User: The target is an SsgA family sporulation/cell division regulator from an unclassified Amycolatopsis.

Target sequence: MTAHGAFVSFRGHEHHHTLGRRFECMGGCSIDLSYLASNPYIVELEVIRDGTYRRWEISRELLVEGMTEPAGLGMVHVCPTGGMPGRVSVIKRVALATHVELILPRRRLQELLDRSHDIVPAGAESDHYGWDAVFAALGGGC

Starting minibinder: MSDKEKLVEFFEELIKKVLKYGISEISPENFAAVLKAAISEINPELADKIDPEDFKELGESGSFNNAFLIVLRKYPDVVKELIKELKKQ

This is the structural model for those sequences.
Amino acid sequence: MTAHGAFVSFRGHEHHHTLGRRFECMGGCSIDLSYLASNPYIVELEVIRDGTYRRWEISRELLVEGMTEPAGLGMVHVCPTGGMPGRVSVIKRVALATHVELILPRRRLQELLDRSHDIVPAGAESDHYGWDAVFAALGGGC
Amino acid sequence: MSDKEKLVEFFEELIKKVLKYGISEISPENFAAVLKAAISEINPELADKIDPEDFKELGESGSFNNAFLIVLRKYPDVVKELIKELKKQ
């Protein structure tokens, strides 16, 4: 099968939260979301600001859950943005006491997720995962 | 069900468990911990044979494929016994 992909690009906002300090608004940024059927569990998020970029690989399922209620058990959390209808926060802990929050338009995130589900429906990810390649790499193994 | 199919089912559940932590990339610590916990639910003695240090080569940009290959290549006896246990269920 031929792999398919989806890509959406938009403006978002970046905030930094550090324990014991006031919240810092870092300003606007470009956010690129991409999805590939060959990596069916993951949405790639690229944050571009002031000529630098950072790449986050985020569970598609986590993004879907976070569209309506707080989601995430570890280093990344997704939730509706408090006080900002139509916005979703993607929050990543980057140090023990420091989080980066990206504020995204809900509509644009939903657009990428909808396209991804047209490519690989929710629950069908394993059918698109390259298990044969994994076991072929093992092939002559001990 | 074949041995390969049983193992794939187990690895699929591992992927789901790891992704619940919202991890942007597989880390050696998170993968090893989830793997050991999942095996321990089946057979704690098998889980004890897994050394998290073997997964350090994954780094921040590791992949599930590389993580699974480490398991398959370094722990073939654990995998063999795990498959036997999975087939009893």

Expert: All structures and binding outcomes here are computed predictions, not measurements.

User: What do the binder mutations K4→M, Y21→H and L72→E do together?

Expert: K4 forms a salt bridge with target D132, Y21 lies against target L73 and G74, and L72 contacts target F135 and L138. Predicted binding is far weaker, with no reliable pose. Removing a charge pair and placing an acid against hydrophobic residues could both contribute.

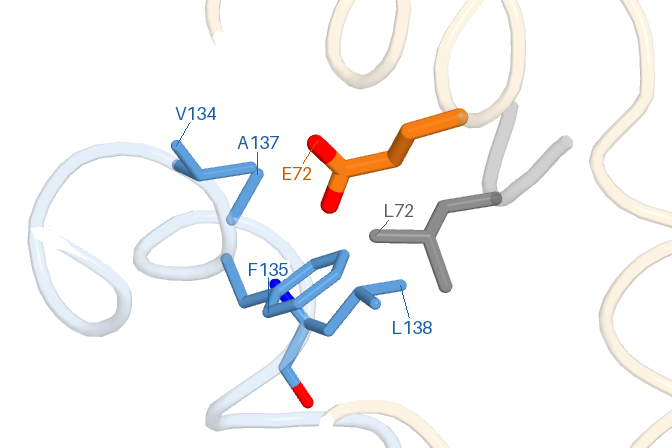
L72→E near target V134, F135, A137 and L138, with the old side chain gray, the new one orange and target residues blue. Dashes in these pictures mark polar contacts in a single prediction; the discussion ignores those that don't recur across predictions.

User: What about V8→I, E12→Y and I15→W in helix 1?

Expert: All three touch target W131. E12 also hydrogen-bonds to target S126, and I15 meets the target's Y41 and Y129. The mutant ranks far worse and finds no dependable placement. The added aromatic rings may crowd this surface.

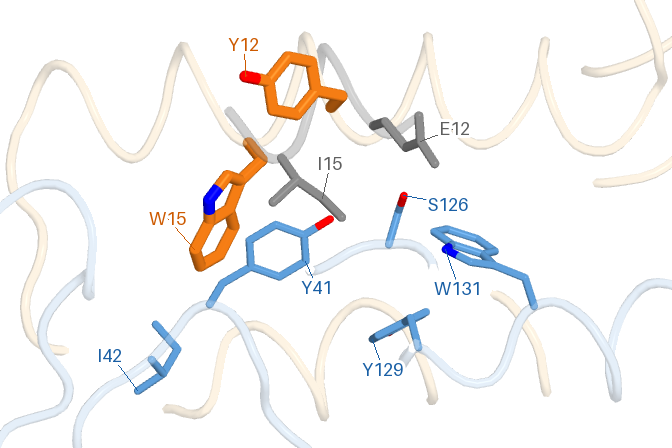
E12→Y and I15→W with target Y41, S126, Y129 and W131.

User: And E12→D with I23→G?

Expert: E12 sits against target S126 and W131, while I23, in a loop, grazes target E57. The calculation strongly favors this mutant, which becomes the parent sequence. D12 hydrogen-bonds to target Y41, and binder K16 gains a salt bridge with target E125. G23 makes only faint contact. A shorter acid may seat the helix better and glycine may relax the loop, but their effects cannot be separated.

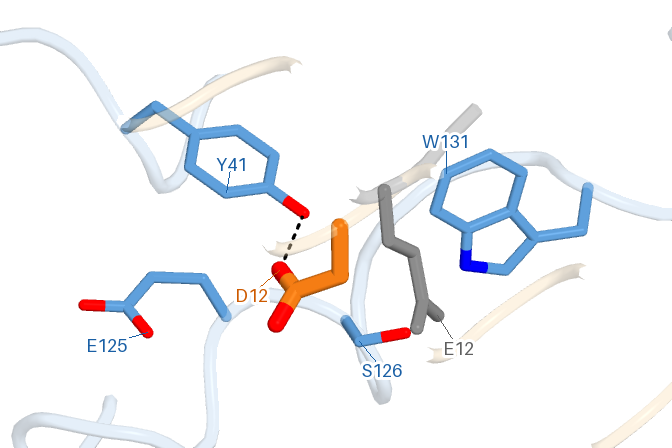
E12→D with target Y41, E125, S126 and W131.

User: How does D12→Y with I15→E fare?

Expert: D12 bonds to target Y41, and I15 rests among the target's Y41, Y129 and W131. The mutant falls far behind in the prediction, without a credible pose. Tyrosine may be too bulky at 12, and a charge probably suits the aromatic surroundings of 15 poorly.

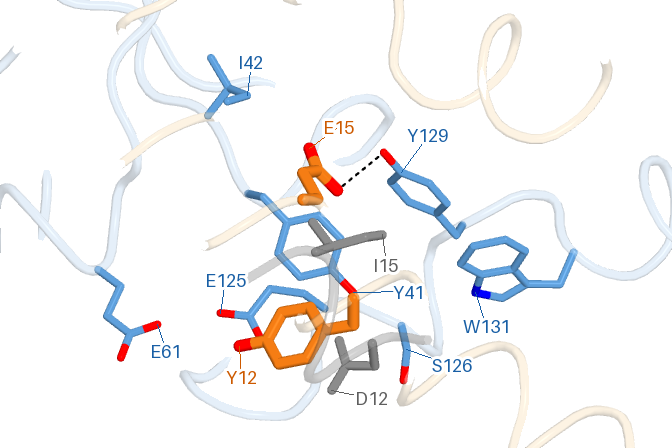
D12→Y and I15→E with target Y41, E125, Y129 and W131.

User: What happens with K4→R and K16→R?

Expert: These helix 1 lysines pair with target D132 and E125 and lean on target F135 and Y41, respectively. The modelled interaction gets stronger, so both mutations join the parent sequence. The arginines keep those contacts, and binder Y21 touches target G74. Arginine's broad, flat charged group may suit an acid beside an aromatic ring.

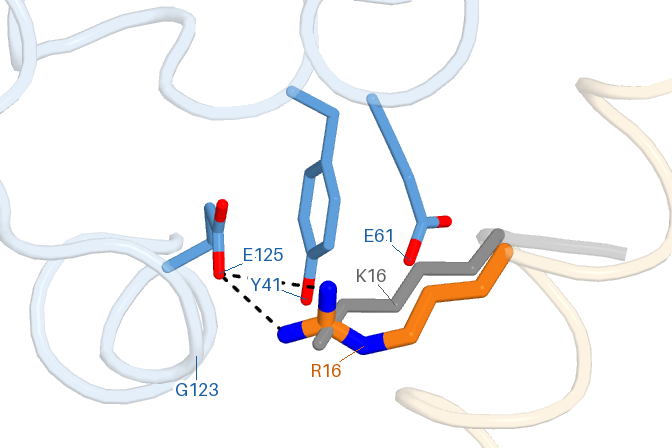
K16→R with target Y41, E61 and E125.

User: And the binder mutations E13→K, I42→V and V79→I?

Expert: These sit in helices 1, 2 and 5, and none has lasting contact with the target. Predicted binding is essentially unchanged, and the parent sequence stays. The replacements also stay off the interface, which likely explains the result.

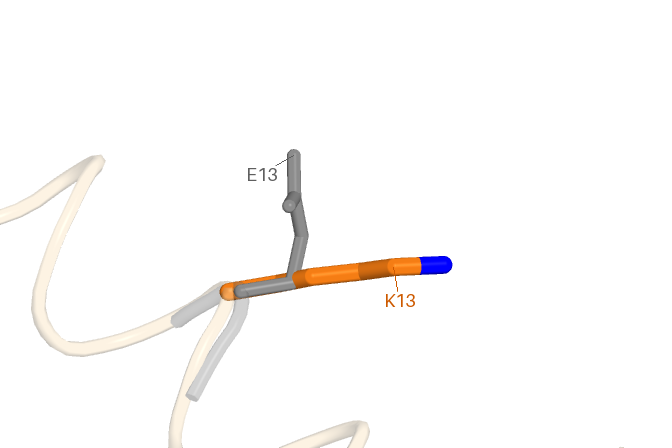
E13→K, with no target residue near enough to draw.

User: What about F11→L with D12→E?

Expert: F11 lies against target W131, and D12 bonds to target Y41. The mutant ranks far worse. Both contacts survive, but E12 brings its negative charge close to target E125, and binder F68 loses target W131. Repulsion and poorer filling by leucine are both plausible causes.

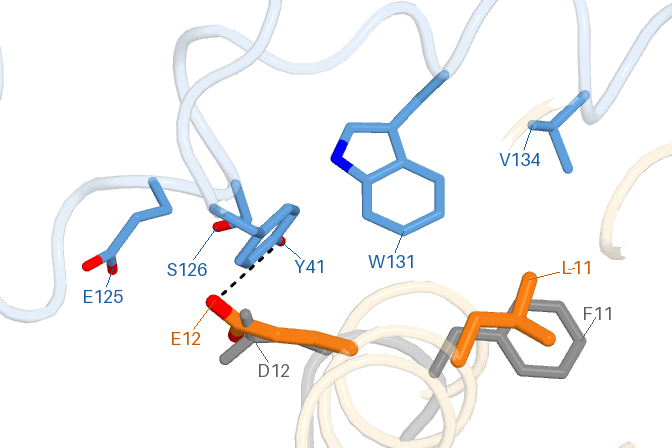
F11→L and D12→E with target Y41, E125, W131 and V134.

User: What do R4→E, S24→Q and P76→S do?

Expert: R4 pairs with target D132, loop residue S24 hydrogen-bonds to target E57, and P76 in helix 5 has no persistent contact. Predicted binding is much weaker. E4 and Q24 still touch the target but lose the salt bridge and hydrogen bond, while S76 stays clear. Those lost polar interactions probably matter.

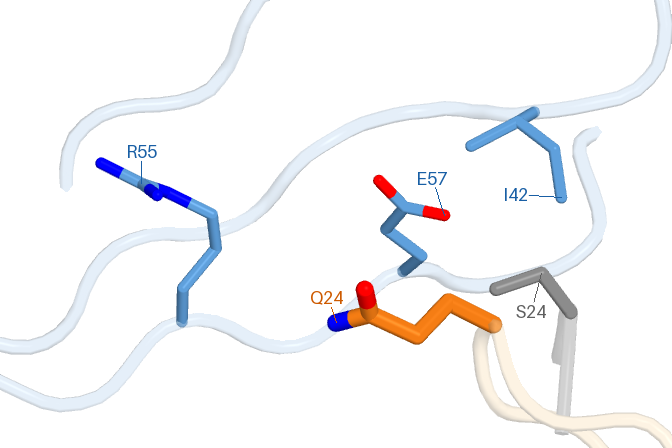
S24→Q with target I42, R55 and E57.

User: And D12→Y with N65→E?

Expert: D12 bonds to target Y41, while N65 in helix 5 bonds to target Y129 and touches target V134. The calculation strongly disfavors the mutant and settles on no trustworthy pose. Each mutant carrying Y12 has lost its pose, hinting at limited room, though always alongside other mutations.

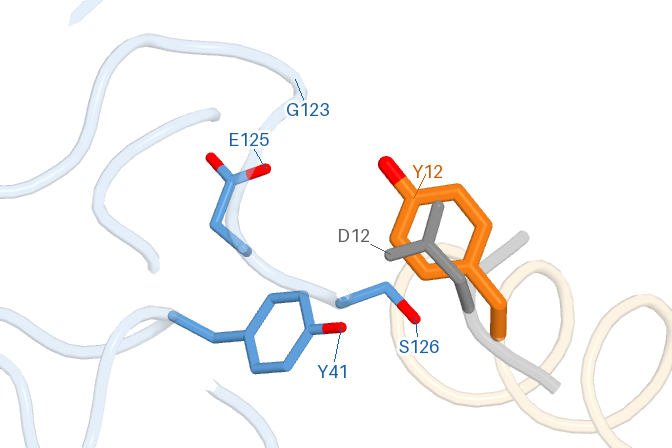
D12→Y with target Y41, E125 and S126.

User: How about D12→T with K20→Y?

Expert: D12 bonds to target Y41. K20, near the end of helix 1, has a salt bridge with target E65 and a backbone bond with target L73. This mutant ranks worse. T12 bonds to target S126 instead, and Y20 touches target L62 and hydrogen-bonds to target E65. Binder R16 also loses its pairing with target E125, so neutral contacts may be inadequate substitutes for the salt bridges.

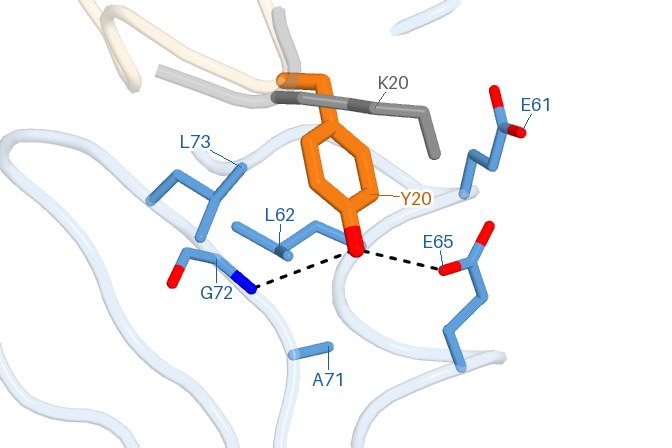
K20→Y with target L62, E65 and L73.

User: What comes of R4→Q with F68→D?

Expert: R4 pairs with target D132, and F68 in helix 5 lies against target W131. The modelled interaction gets much weaker. Q4 keeps target F135 but has no salt bridge, while D68 trades the aromatic contact for a hydrogen bond to target Y129. That bond probably cannot repay the lost packing and charge pairing.

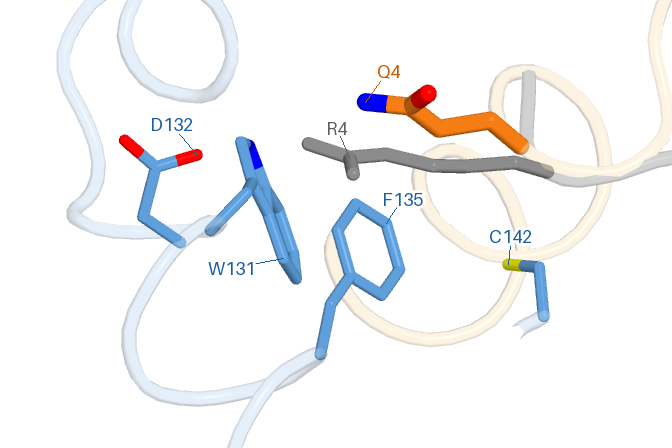
R4→Q with target W131, D132 and F135.

User: And G23→K with L72→E?

Expert: G23 skims the target around E57 and S59, and L72 contacts target F135 and L138. The mutant comes out far behind in the prediction. K23 reaches target M75, but neighboring S24 loses its bond to target E57, and E72 retains only target L138. A displaced loop and an acid on a greasy patch could each be costly.

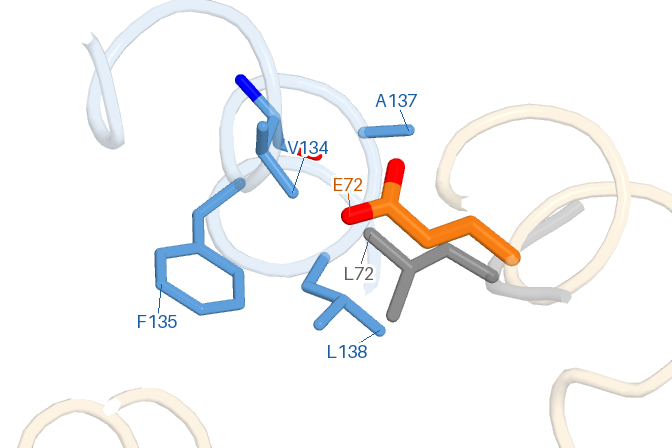
L72→E with target V134, F135, A137 and L138, the old binder overlaid on the new pose.

User: What about I15→L with L72→F?

Expert: I15 touches target Y41 and Y129, and L72 touches target F135 and L138. Predicted binding is far weaker. L15 keeps its partners and adds target W131, but F72 loses target F135, and binder R73 loses its bond to the backbone of target A137. Shape may matter at 72 as well as hydrophobicity.

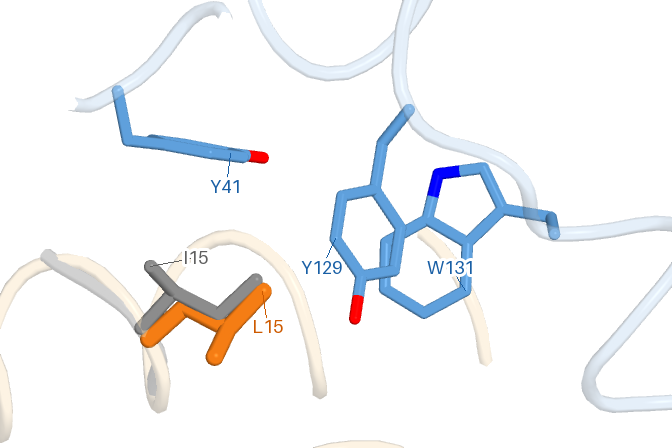
I15→L with target Y41, Y129 and W131.

User: How do V8→I, E25→D and P76→S fare?

Expert: V8 rests on target W131 and F135, loop residue E25 only brushes target K92, and P76 has no regular partner. The mutant comes out ahead in the prediction and becomes the parent sequence. I8 keeps both aromatic contacts, D25 forms a salt bridge with target K92, and S76 touches target L138. The backbones of binder G62 and F64 also bond to target R55 and E57, respectively. The new charge pair and the removal of a helix proline may help, but no mutation is isolated.

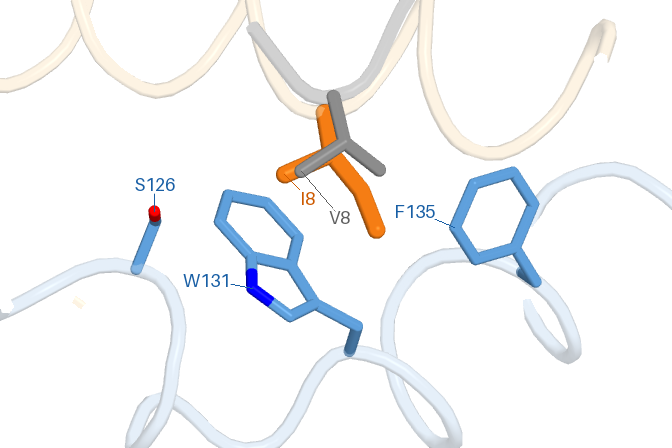
V8→I with target S126, W131 and F135.

User: And F11→L with S24→Q?

Expert: F11 now touches target W131 and V134. S24 has a backbone bond with target E57 and a hydrogen bond to target K92. The calculation disfavors this mutant. L11 loses target V134, and Q24 touches target E57 and V76 but loses both bonds. Leucine may be too small and glutamine too long.

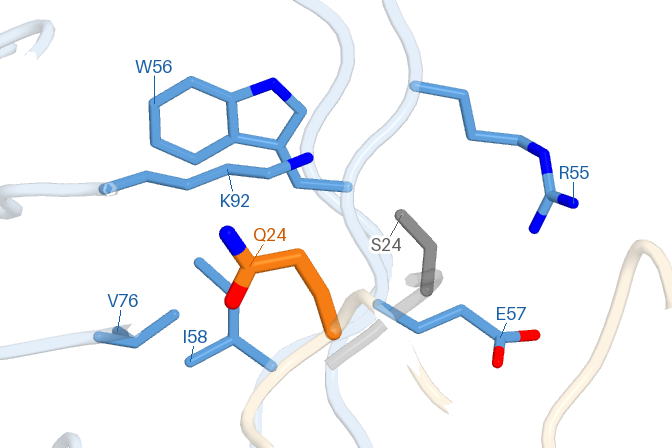
S24→Q with target E57, V76 and K92.

User: What do I15→L, Y21→R and S24→N do?

Expert: I15 meets target Y41 and Y129, Y21 touches target L73 and bonds through its backbone to target M75, and S24 bonds to target E57 and K92. The mutant ranks about the same, leaving the parent sequence in place. L15 keeps its contacts, while R21 and N24 bond to the backbones of target G74 and I58, respectively. Binder K20 gains a salt bridge with target E61 as D25 loses its own, so the changes may cancel. Leucine looks tolerable at 15, which points to L72→F in the earlier pairing.

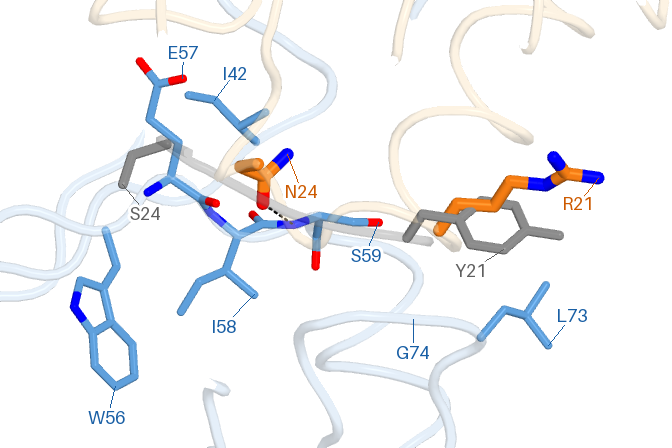
Y21→R and S24→N with target E57, I58, L73 and G74.

User: What about S24→Q, S27→T and K80→Q?

Expert: S24 bonds to target E57 and K92, loop residue S27 has no stable contact, and K80 in helix 5 bonds to the backbone of target L138. The modelled interaction gets far weaker. Q24 loses its bonds, T27 stays clear, and Q80 merely grazes target L138. Binder F11 and I15 also lose contacts, suggesting a wider shift once those anchors go.

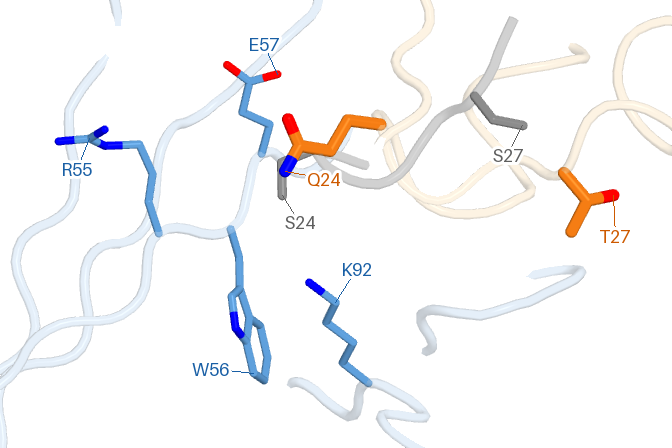
S24→Q and S27→T with target R55, E57 and K92.

User: Which design is best overall?

Expert: The one carrying K4→R, V8→I, E12→D, K16→R, I23→G, E25→D and P76→S. It ranks far better than the start, with a confidently predicted interface.

Final sequence: MSDREKLIEFFDELIRKVLKYGGSDISPENFAAVLKAAISEINPELADKIDPEDFKELGESGSFNNAFLIVLRKYSDVVKELIKELKKQ

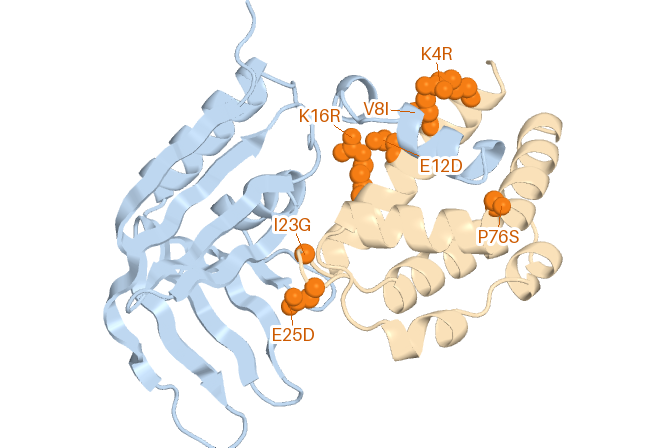
The final complex, with the target pale blue, the binder pale orange and side chains differing from the start as orange spheres.

User: What does this target want from a binder?

Expert: The predictions favor hydrophobic faces on helices 1 and 5. Binder L7, I8, F11, I15 and L19, together with F64, F68, L69 and L72, cover the target's Y41, Y129, W131, V134, F135 and L138. Phenylalanine looks preferable at 11 and leucine at 72, while 15 appears to accept isoleucine or leucine.

Around that core, they favor complementary charges: binder R4 for target D132, R16 for target E61 and E125, K20 for target E65, and D25 for target K92. Short polar residues suit binder positions 12, 24 and 65, with D12 bonding to target Y41, S24 to target E57 and N65 to target Y129. The best design also has a flexible glycine at 23 and keeps K80 bonded to the target backbone.

The predictions disfavor losing the positive charge at binder position 4, acids at 15, 68 or 72, bulky rings at 12, 15 or 72, and glutamine at 24. Since every mutant combines mutations, these preferences for individual positions remain inferences.